Editing a nanobody against a LarC family nickel insertion protein

Target, a LarC family nickel insertion protein from Bacillales: MNQNEVISILECQMDDMTGEALGFAMEKLLEAGALDVYHTPIYMKKSRPGVLLTTLAPKKLESTLTNILLEETTTLGVRASASTRTILERKIVTVDTPYGPIRTKQAIKDGRIIRALPEYEDVKRVAREHNLPFQKVYRAVLDTKHE

Starting nanobody, numbered sequentially along the chain: QVQLVESGGGLVQAGGSLRLSCAASGRTFNRVLMGWFRQAPGKEREIVGAIRWLAGITYYADSVRGRVTISRDYAQNTVYLQMNSLKPEDTAVYYCAAVDLRYIEFEDFEDAAFYWGQGTQVTVSS

Structure prediction before any mutation:
């Protein structure tokens, strides 16, 4: 059981970004290694509507992701705090389906796989290569034994 | 369609240095992590280190920490492994690998890597 991992929470808020610009910033943060990125509608001073952009980061990426936030958003500052998290053990395995290999993320608790979900991009690739419905390929992964 | 090609391997004396290159060719894909593994004869493949393609952040296995540096060149679609103070224990086939999945932590790299090179031999003589 993975407990007590410390992560950074990076926050900034703005009331002057377009949704497209915000989306670009979020994609760039994820590609750079953010664990997650999301925004929350808020009311800022003088009751102005805005968004709170929150980035969850590995500690070693805090500085890099802060710089991306400063460069890609209209914020003048980024707040950083620390948090612990409890996470399941995970393993990525390649499942050999009749249509090809698909990476699958397994969640593991007490040595037992409690769920397994195919990676979307792999399902999409295989479905396109074989001209099959997405769901047919997805189900092939679920019907294949893992262990 | 995507190919990773390692180069720069060879024979080197203990204490020497060597720089490996891994060039990506074919269709551009959204790299998340690129890095290096090695496999010595009769041993399991082990990670050497990785770099986040966009952010440039590097990760290293404890066994090589302080002796290797990973870097990348955007324009050439290339990742480098600079190895210094080489030991006979560093003798192995070195493989380049890449991941195109989001939300991948360094610890998941080996399991998530989808693109692999054919490998380049590094031999360190005593």
């Amino acid at each position: 059981m993975n407990q007590n991992e410390v992560i950074s929470i990076l926050e900034c808020q703005m009331d002057d970004m377009t949704g497209e610009a915000l989306g670009f910033a979020m994609e760039k943060l994820l590609e750079a290694g953010a664990l997650d990125v999301y925004h929350t509608p808020i009311y800022m001073k003088k009751s102005r509507p805005g968004v709170l952009l929150t980035t969850l980061a590995p500690k070693k990426l805090e500085s890099t992701l802060t710089n991306i936030l400063l460069e890609e958003t209209t914020t003048l500052g980024v707040r950083a705090s620390a948090s612990t998290r409890t996470i399941l053990e995970r393993k990525i395995v390649t499942v050999d389906t009749p249509y090809g290999p698909i990476r699958t993320k397994q969640a593991i608790k007490d040595g037992r796989i409690i769920r397994a979900l195919p990676e979307y991009e792999d399902v999409k690739r295989v479905a396109r290569e074989h001209n099959l419905p997405f769901q047919k390929v997805y189900r092939a992964v679920l019907d294949t034994k893992h262990e | 369609q995507v190919q990773l090609v390692e180069s720069g391997g060879g024979l080197v004396q203990a204490g020497g240095s060597l720089r490996l290159s891994c060039a990506a060719s074919g269709r551009t894909f959204n790299r998340v992590l690129m890095g290096w593994f090695r496999q010595a004869p009769g041993k399991e493949r082990e990670i050497v280190g990785a770099i986040r393609w966009l952010a440039g952040i590097t990760y290293y296995a404890d066994s090589v920490r302080g002796r290797v540096t990973i870097s990348r060149d955007y324009a050439q679609n290339t990742v480098y492994l600079q190895m210094n103070s080489l030991k006979p224990e560093d003798t192995a086939v070195y493989y380049c690998a890449a991941v195109d999945l989001r939300y991948i932590e360094f610890e998941d790299f080996e399991d998530a890597a989808f693109y692999w090179g054919q490998g380049t031999q590094v031999t360190v003589s005593s």

All structures and binding effects described here are computed predictions, not measurements.

Mutant 1. The starting design is the first template and has no reliable pose from which to read contacts. Does binding rise after A to G at position 55, in CDR2?

Prediction: No, it falls. The mutant also lacks a dependable pose, so contacts cannot explain the cost of losing the methyl group.

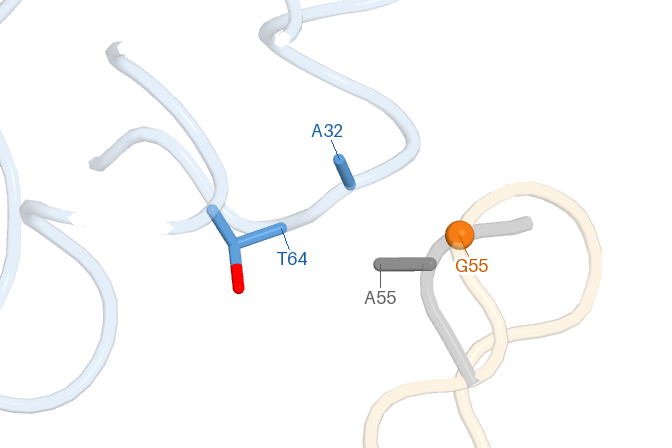
A to G at position 55 with target A32 and T64, showing the old side chain in gray, the new in orange and target residues in blue. Only one of the repeated predictions is pictured each time, with dashes for its possible hydrogen bonds; a bond that most other predictions lack is treated as absent in the text.

Mutant 2. With A to L at position 112, a CDR3 site of unknown contacts, is the nanobody a tighter or a looser binder than the template?

Prediction: Looser. No clear binding mode emerges to show why the larger side chain hurts, and A112 stays.

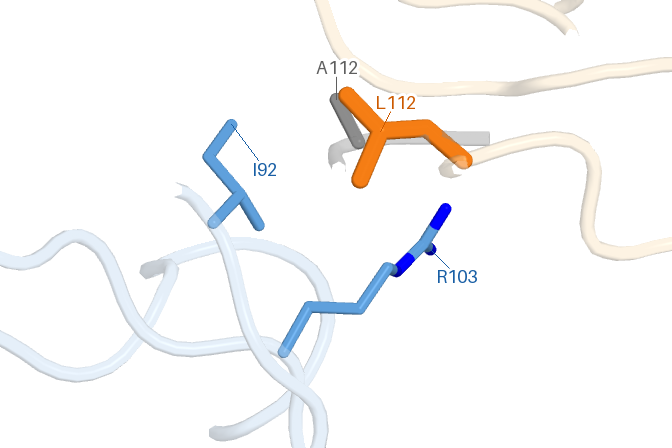
A to L at position 112, with target I92 and R103.

Mutant 3. Does D to A at position 111, which removes a negative charge from CDR3, disrupt association with the target?

Prediction: No, association is essentially unaffected. The pose remains uncertain, and the template keeps D111.

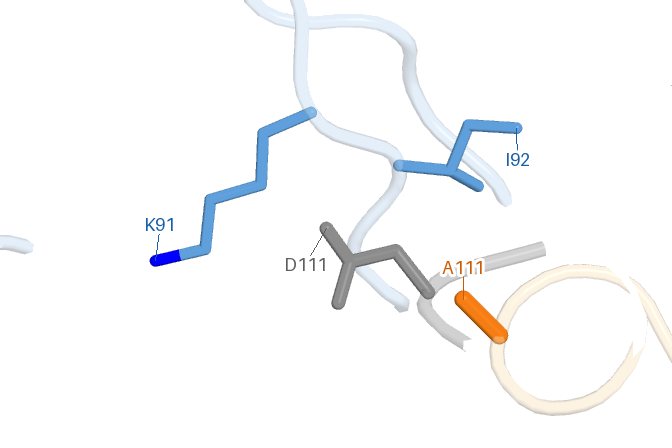
D to A at position 111, with target K91 and I92.

Mutant 4. Three CDR3 edits come together: L to M at position 101, D to K at position 108 and D to F at position 111. Can this mutant out-bind the template?

Prediction: No, it falls short. Its placement is unresolved, no single edit can be blamed, and all three are dropped.

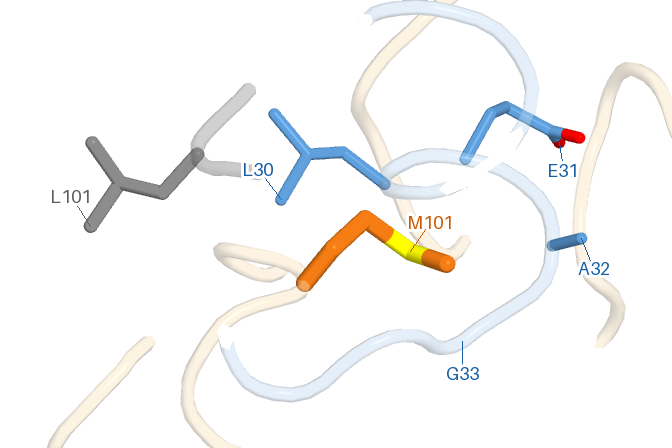
L to M at position 101, with the old binder laid onto the new pose beside target L30, E31, A32 and G33.

Mutant 5. What is the expected effect on binding of I to G at position 57, in CDR2?

Prediction: It is expected to diminish binding. A branched hydrophobic side chain is gone, but without a trustworthy pose the cause stays open. The template is unchanged.

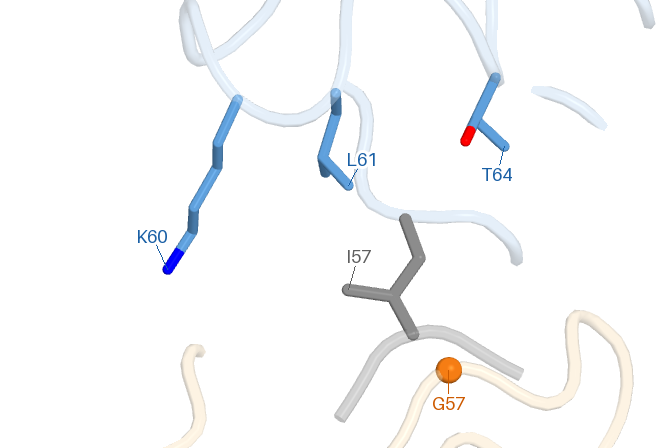
I to G at position 57, with target K60, L61 and T64.

Mutant 6. L to K at position 54 puts a positive charge in CDR2, replacing a leucine whose partners are unknown. Is this a stronger binder?

Prediction: Yes, far stronger. The nanobody now takes a defined pose, with K54 lying against target E31 and forming a salt bridge to it. Pairing with this acidic helix residue, which leucine cannot do, probably helps locate the loop. This mutant becomes the template.

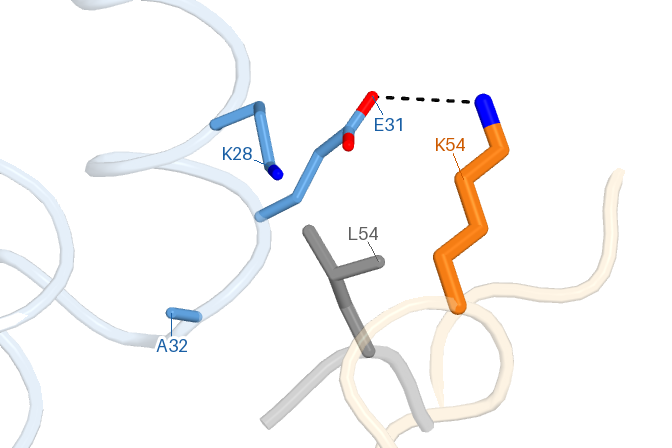
L to K at position 54, with target K28, E31 and A32.

Mutant 7. Binder L101, in CDR3, rests against target R103 and E119. Does binding rise after L to F at position 101?

Prediction: No, it falls. The ring keeps both partners and adds target I92 and T104, while binder E105 gains a salt bridge to target R85. However, binder R102 loses its salt bridge to target E121, and binder A112 its backbone hydrogen bond to target R103. The extra bulk may displace more useful contacts than it adds. L101 stays.

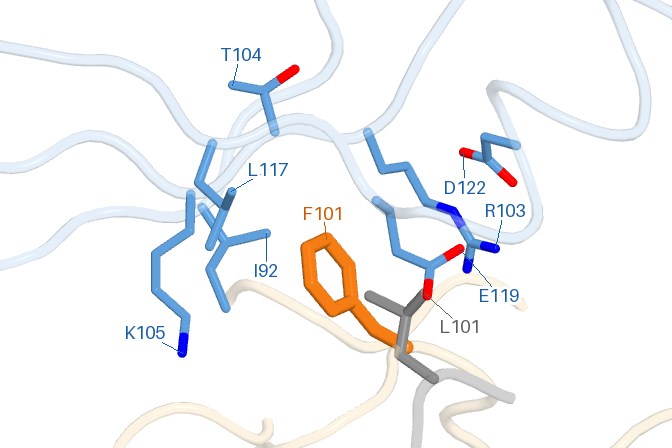
L to F at position 101, with target residues including I92, R103, T104 and E119.

Mutant 8. Binder D111 touches target I92. Does D to P at position 111 give a tighter or a looser binder than the template?

Prediction: Much looser, and the pose is no longer reliable. Since alanine was tolerated here, proline's rigid backbone is a likelier cause than the lost charge, although alanine was tried before any pose had formed. The edit is discarded.

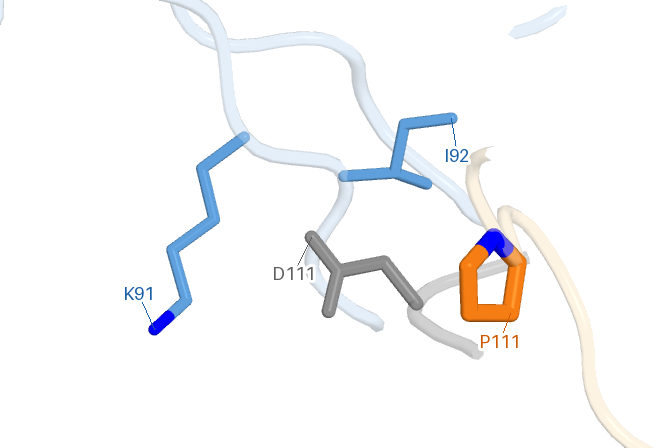
D to P at position 111, with the mutant laid onto the earlier pose beside target K91 and I92.

Mutant 9. Binder R52 contacts target A32 and G33, binder I57 contacts target A32 and T64, and binder R102 forms a salt bridge with target E121. Do R to F at position 52, I to N at position 57 and R to Y at position 102 together disrupt association?

Prediction: No, association is promoted, and all three enter the template. F52 keeps the old contacts and reaches target L61, a good match for a nonpolar ring. N57 keeps its partners and adds a hydrogen bond to the backbone of target A32, while Y102 finds no lasting partner.

The pose shifts, bringing binder A55, Y59 and L101 against target E31, K60 and I92, respectively. Both the K54 and R102 salt bridges of the binder are lost. A better CDR2 fit may outweigh them, but this mutant alone cannot divide the credit.

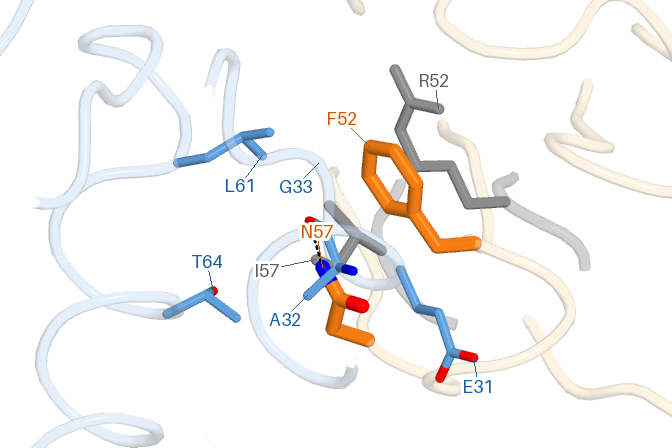
R to F at position 52 and I to N at position 57, with target E31, A32, G33, L61 and T64.

Mutant 10. Binder F52 covers target A32, G33 and L61, binder L101 meets target I92, R103 and E119, and binder D111 now hydrogen-bonds to the backbone of target I92. Can a mutant with F to Y at position 52, L to P at position 101 and D to N at position 111 out-bind the template?

Prediction: No, it falls far short and has no settled pose. Proline may distort CDR3, or the new hydroxyl may suit the nonpolar patch poorly, but the effects cannot be separated. No edit is kept.

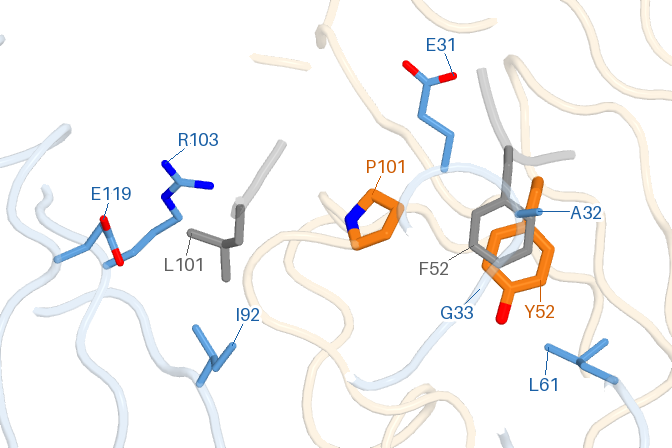
F to Y at position 52 and L to P at position 101, with target residues including A32, L61, I92 and R103.

Mutant 11. Binder E105 lies against target L35 and forms salt bridges with target R85 and R90, while binder F52 and D111 sit as just described. What is the expected effect of F to R at position 52, E to D at position 105 and D to N at position 111?

Prediction: They are expected to diminish binding greatly. In a shifted pose, R52 misses target L61, D105 only grazes target L35 and makes neither salt bridge, and N111 touches target I92 without the hydrogen bond. Aspartate may be too short to reach the arginines, though that edit is not isolated. The template stands.

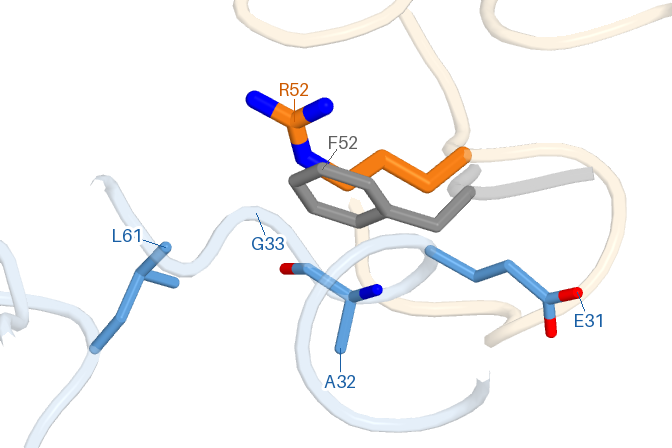
F to R at position 52, with target E31, A32, G33 and L61.

Mutant 12. F to A at position 52 replaces the ring lying over target A32, G33 and L61 with a small side chain. Is this a stronger binder?

Prediction: No, it is far weaker. A52 merely brushes target E31 and A32, and gains elsewhere, including a salt bridge from binder E107 to target R90, do not compensate. The patch apparently needs a large side chain to cover it, and F52 stays.

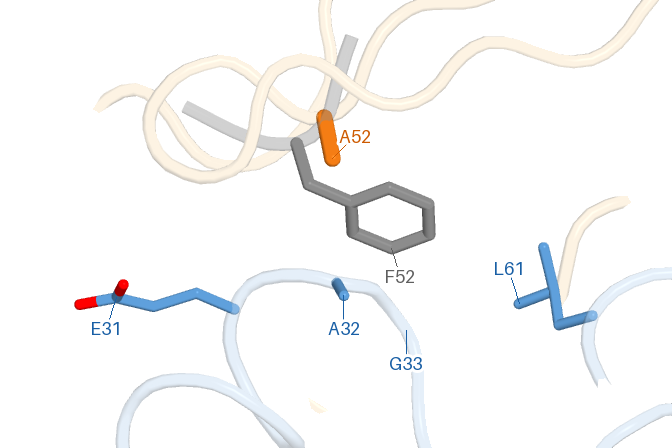
F to A at position 52, with target E31, A32, G33 and L61.

Mutant 13. Starting from the same F52 contacts, does binding rise after F to R at position 52 alone?

Prediction: No, it falls, and the template stands. Arginine covers target A32 and G33 but not L61, which may explain why it lands between phenylalanine and alanine. Binder K54 regains its salt bridge, while binder Y59 and F106 leave target K60. This result supports a contribution from F52 in mutant 9, and suggests that the edits at 105, 111 or both deepen the loss in mutant 11.

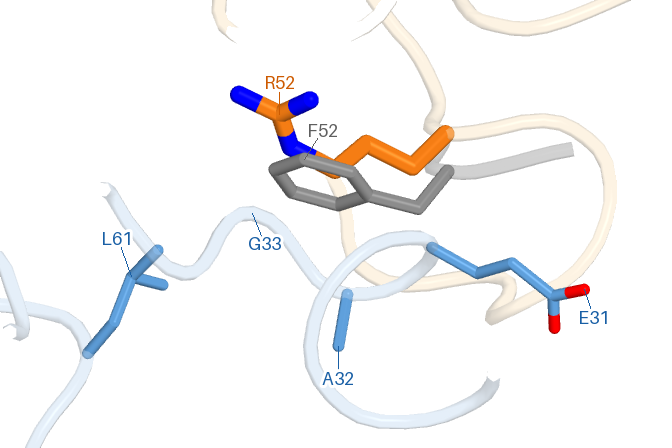
F to R at position 52, with target E31, A32, G33 and L61.

Mutant 14. Binder Y103, in CDR3, makes no consistent contact with the target. Does Y to R at position 103 give a tighter or a looser binder?

Prediction: Tighter. The new arginine lies along target L30 and L35 and forms a salt bridge with target D36. Its hydrocarbon stem and charged tip seem well suited to leucines beside an acid. The pose shifts, restoring the bridge from binder K54 to target E31 and adding a hydrogen bond from binder Y59 to target K60, at the cost of some packing elsewhere. This mutant becomes the template.

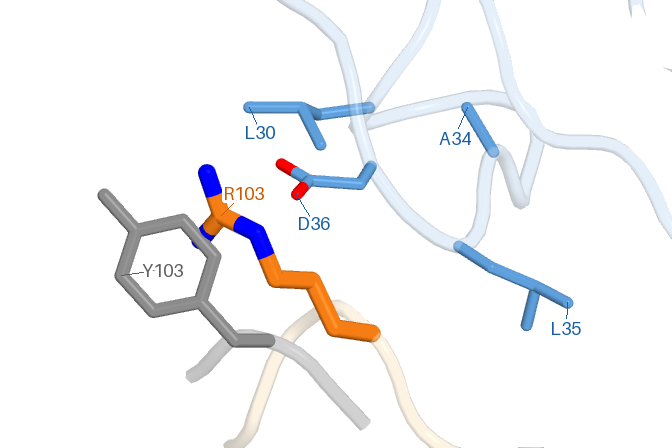
Y to R at position 103, with target L30, A34, L35 and D36.

Mutant 15. Binder Y102 now leans on target L30 and E31. Does Y to G at position 102 disrupt association?

Prediction: Yes, association is disrupted. Glycine holds no stable contact, binder K54 loses its salt bridge, and binder R103 leaves target L30 and L35. Binder E105 also comes near the like-charged target E5. The tyrosine probably braces its neighbours as well as covering the helix, and it is retained.

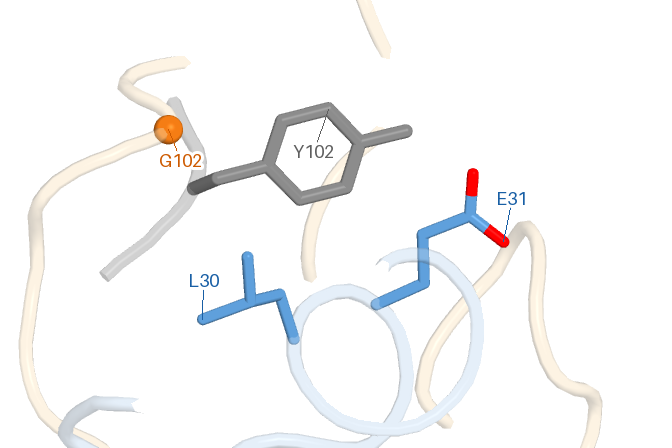
Y to G at position 102, with target L30 and E31.

The best design overall is mutant 14, predicted to bind far better than the start and with a confidently modelled interface. It carries F52, K54, N57, Y102 and R103.

Its sequence: QVQLVESGGGLVQAGGSLRLSCAASGRTFNRVLMGWFRQAPGKEREIVGAIFWKAGNTYYADSVRGRVTISRDYAQNTVYLQMNSLKPEDTAVYYCAAVDLYRIEFEDFEDAAFYWGQGTQVTVSS

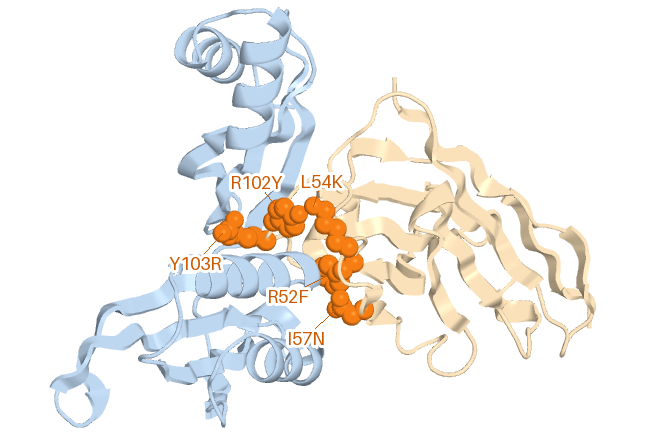
The whole final complex, with the target in pale blue, the binder in pale orange and side chains that differ from the start as orange spheres.

Against this target, the predictions favor a CDR2 fitted around target E31, A32, G33 and L61. That means a large nonpolar ring at binder position 52 and a positive charge at 54. A hydrogen-bonding side chain at 57 also fits, though its benefit is not isolated.

In CDR3, they favor leucine at 101, an aromatic residue at 102 against target L30 and E31, and a long positive side chain at 103 reaching target D36. Binder acids meet the target's arginines: D100 pairs with target R103, E105 with target R85 and R90, and D108 with target R90, though none is tested alone.

The predictions disfavor alanine or arginine at 52, phenylalanine at 101, glycine at 102 and proline at 111, as well as glycine at 55 or 57 and leucine at 112 in the starting design. They also suggest that gaining one salt bridge is not enough when packing or other polar contacts are lost in exchange.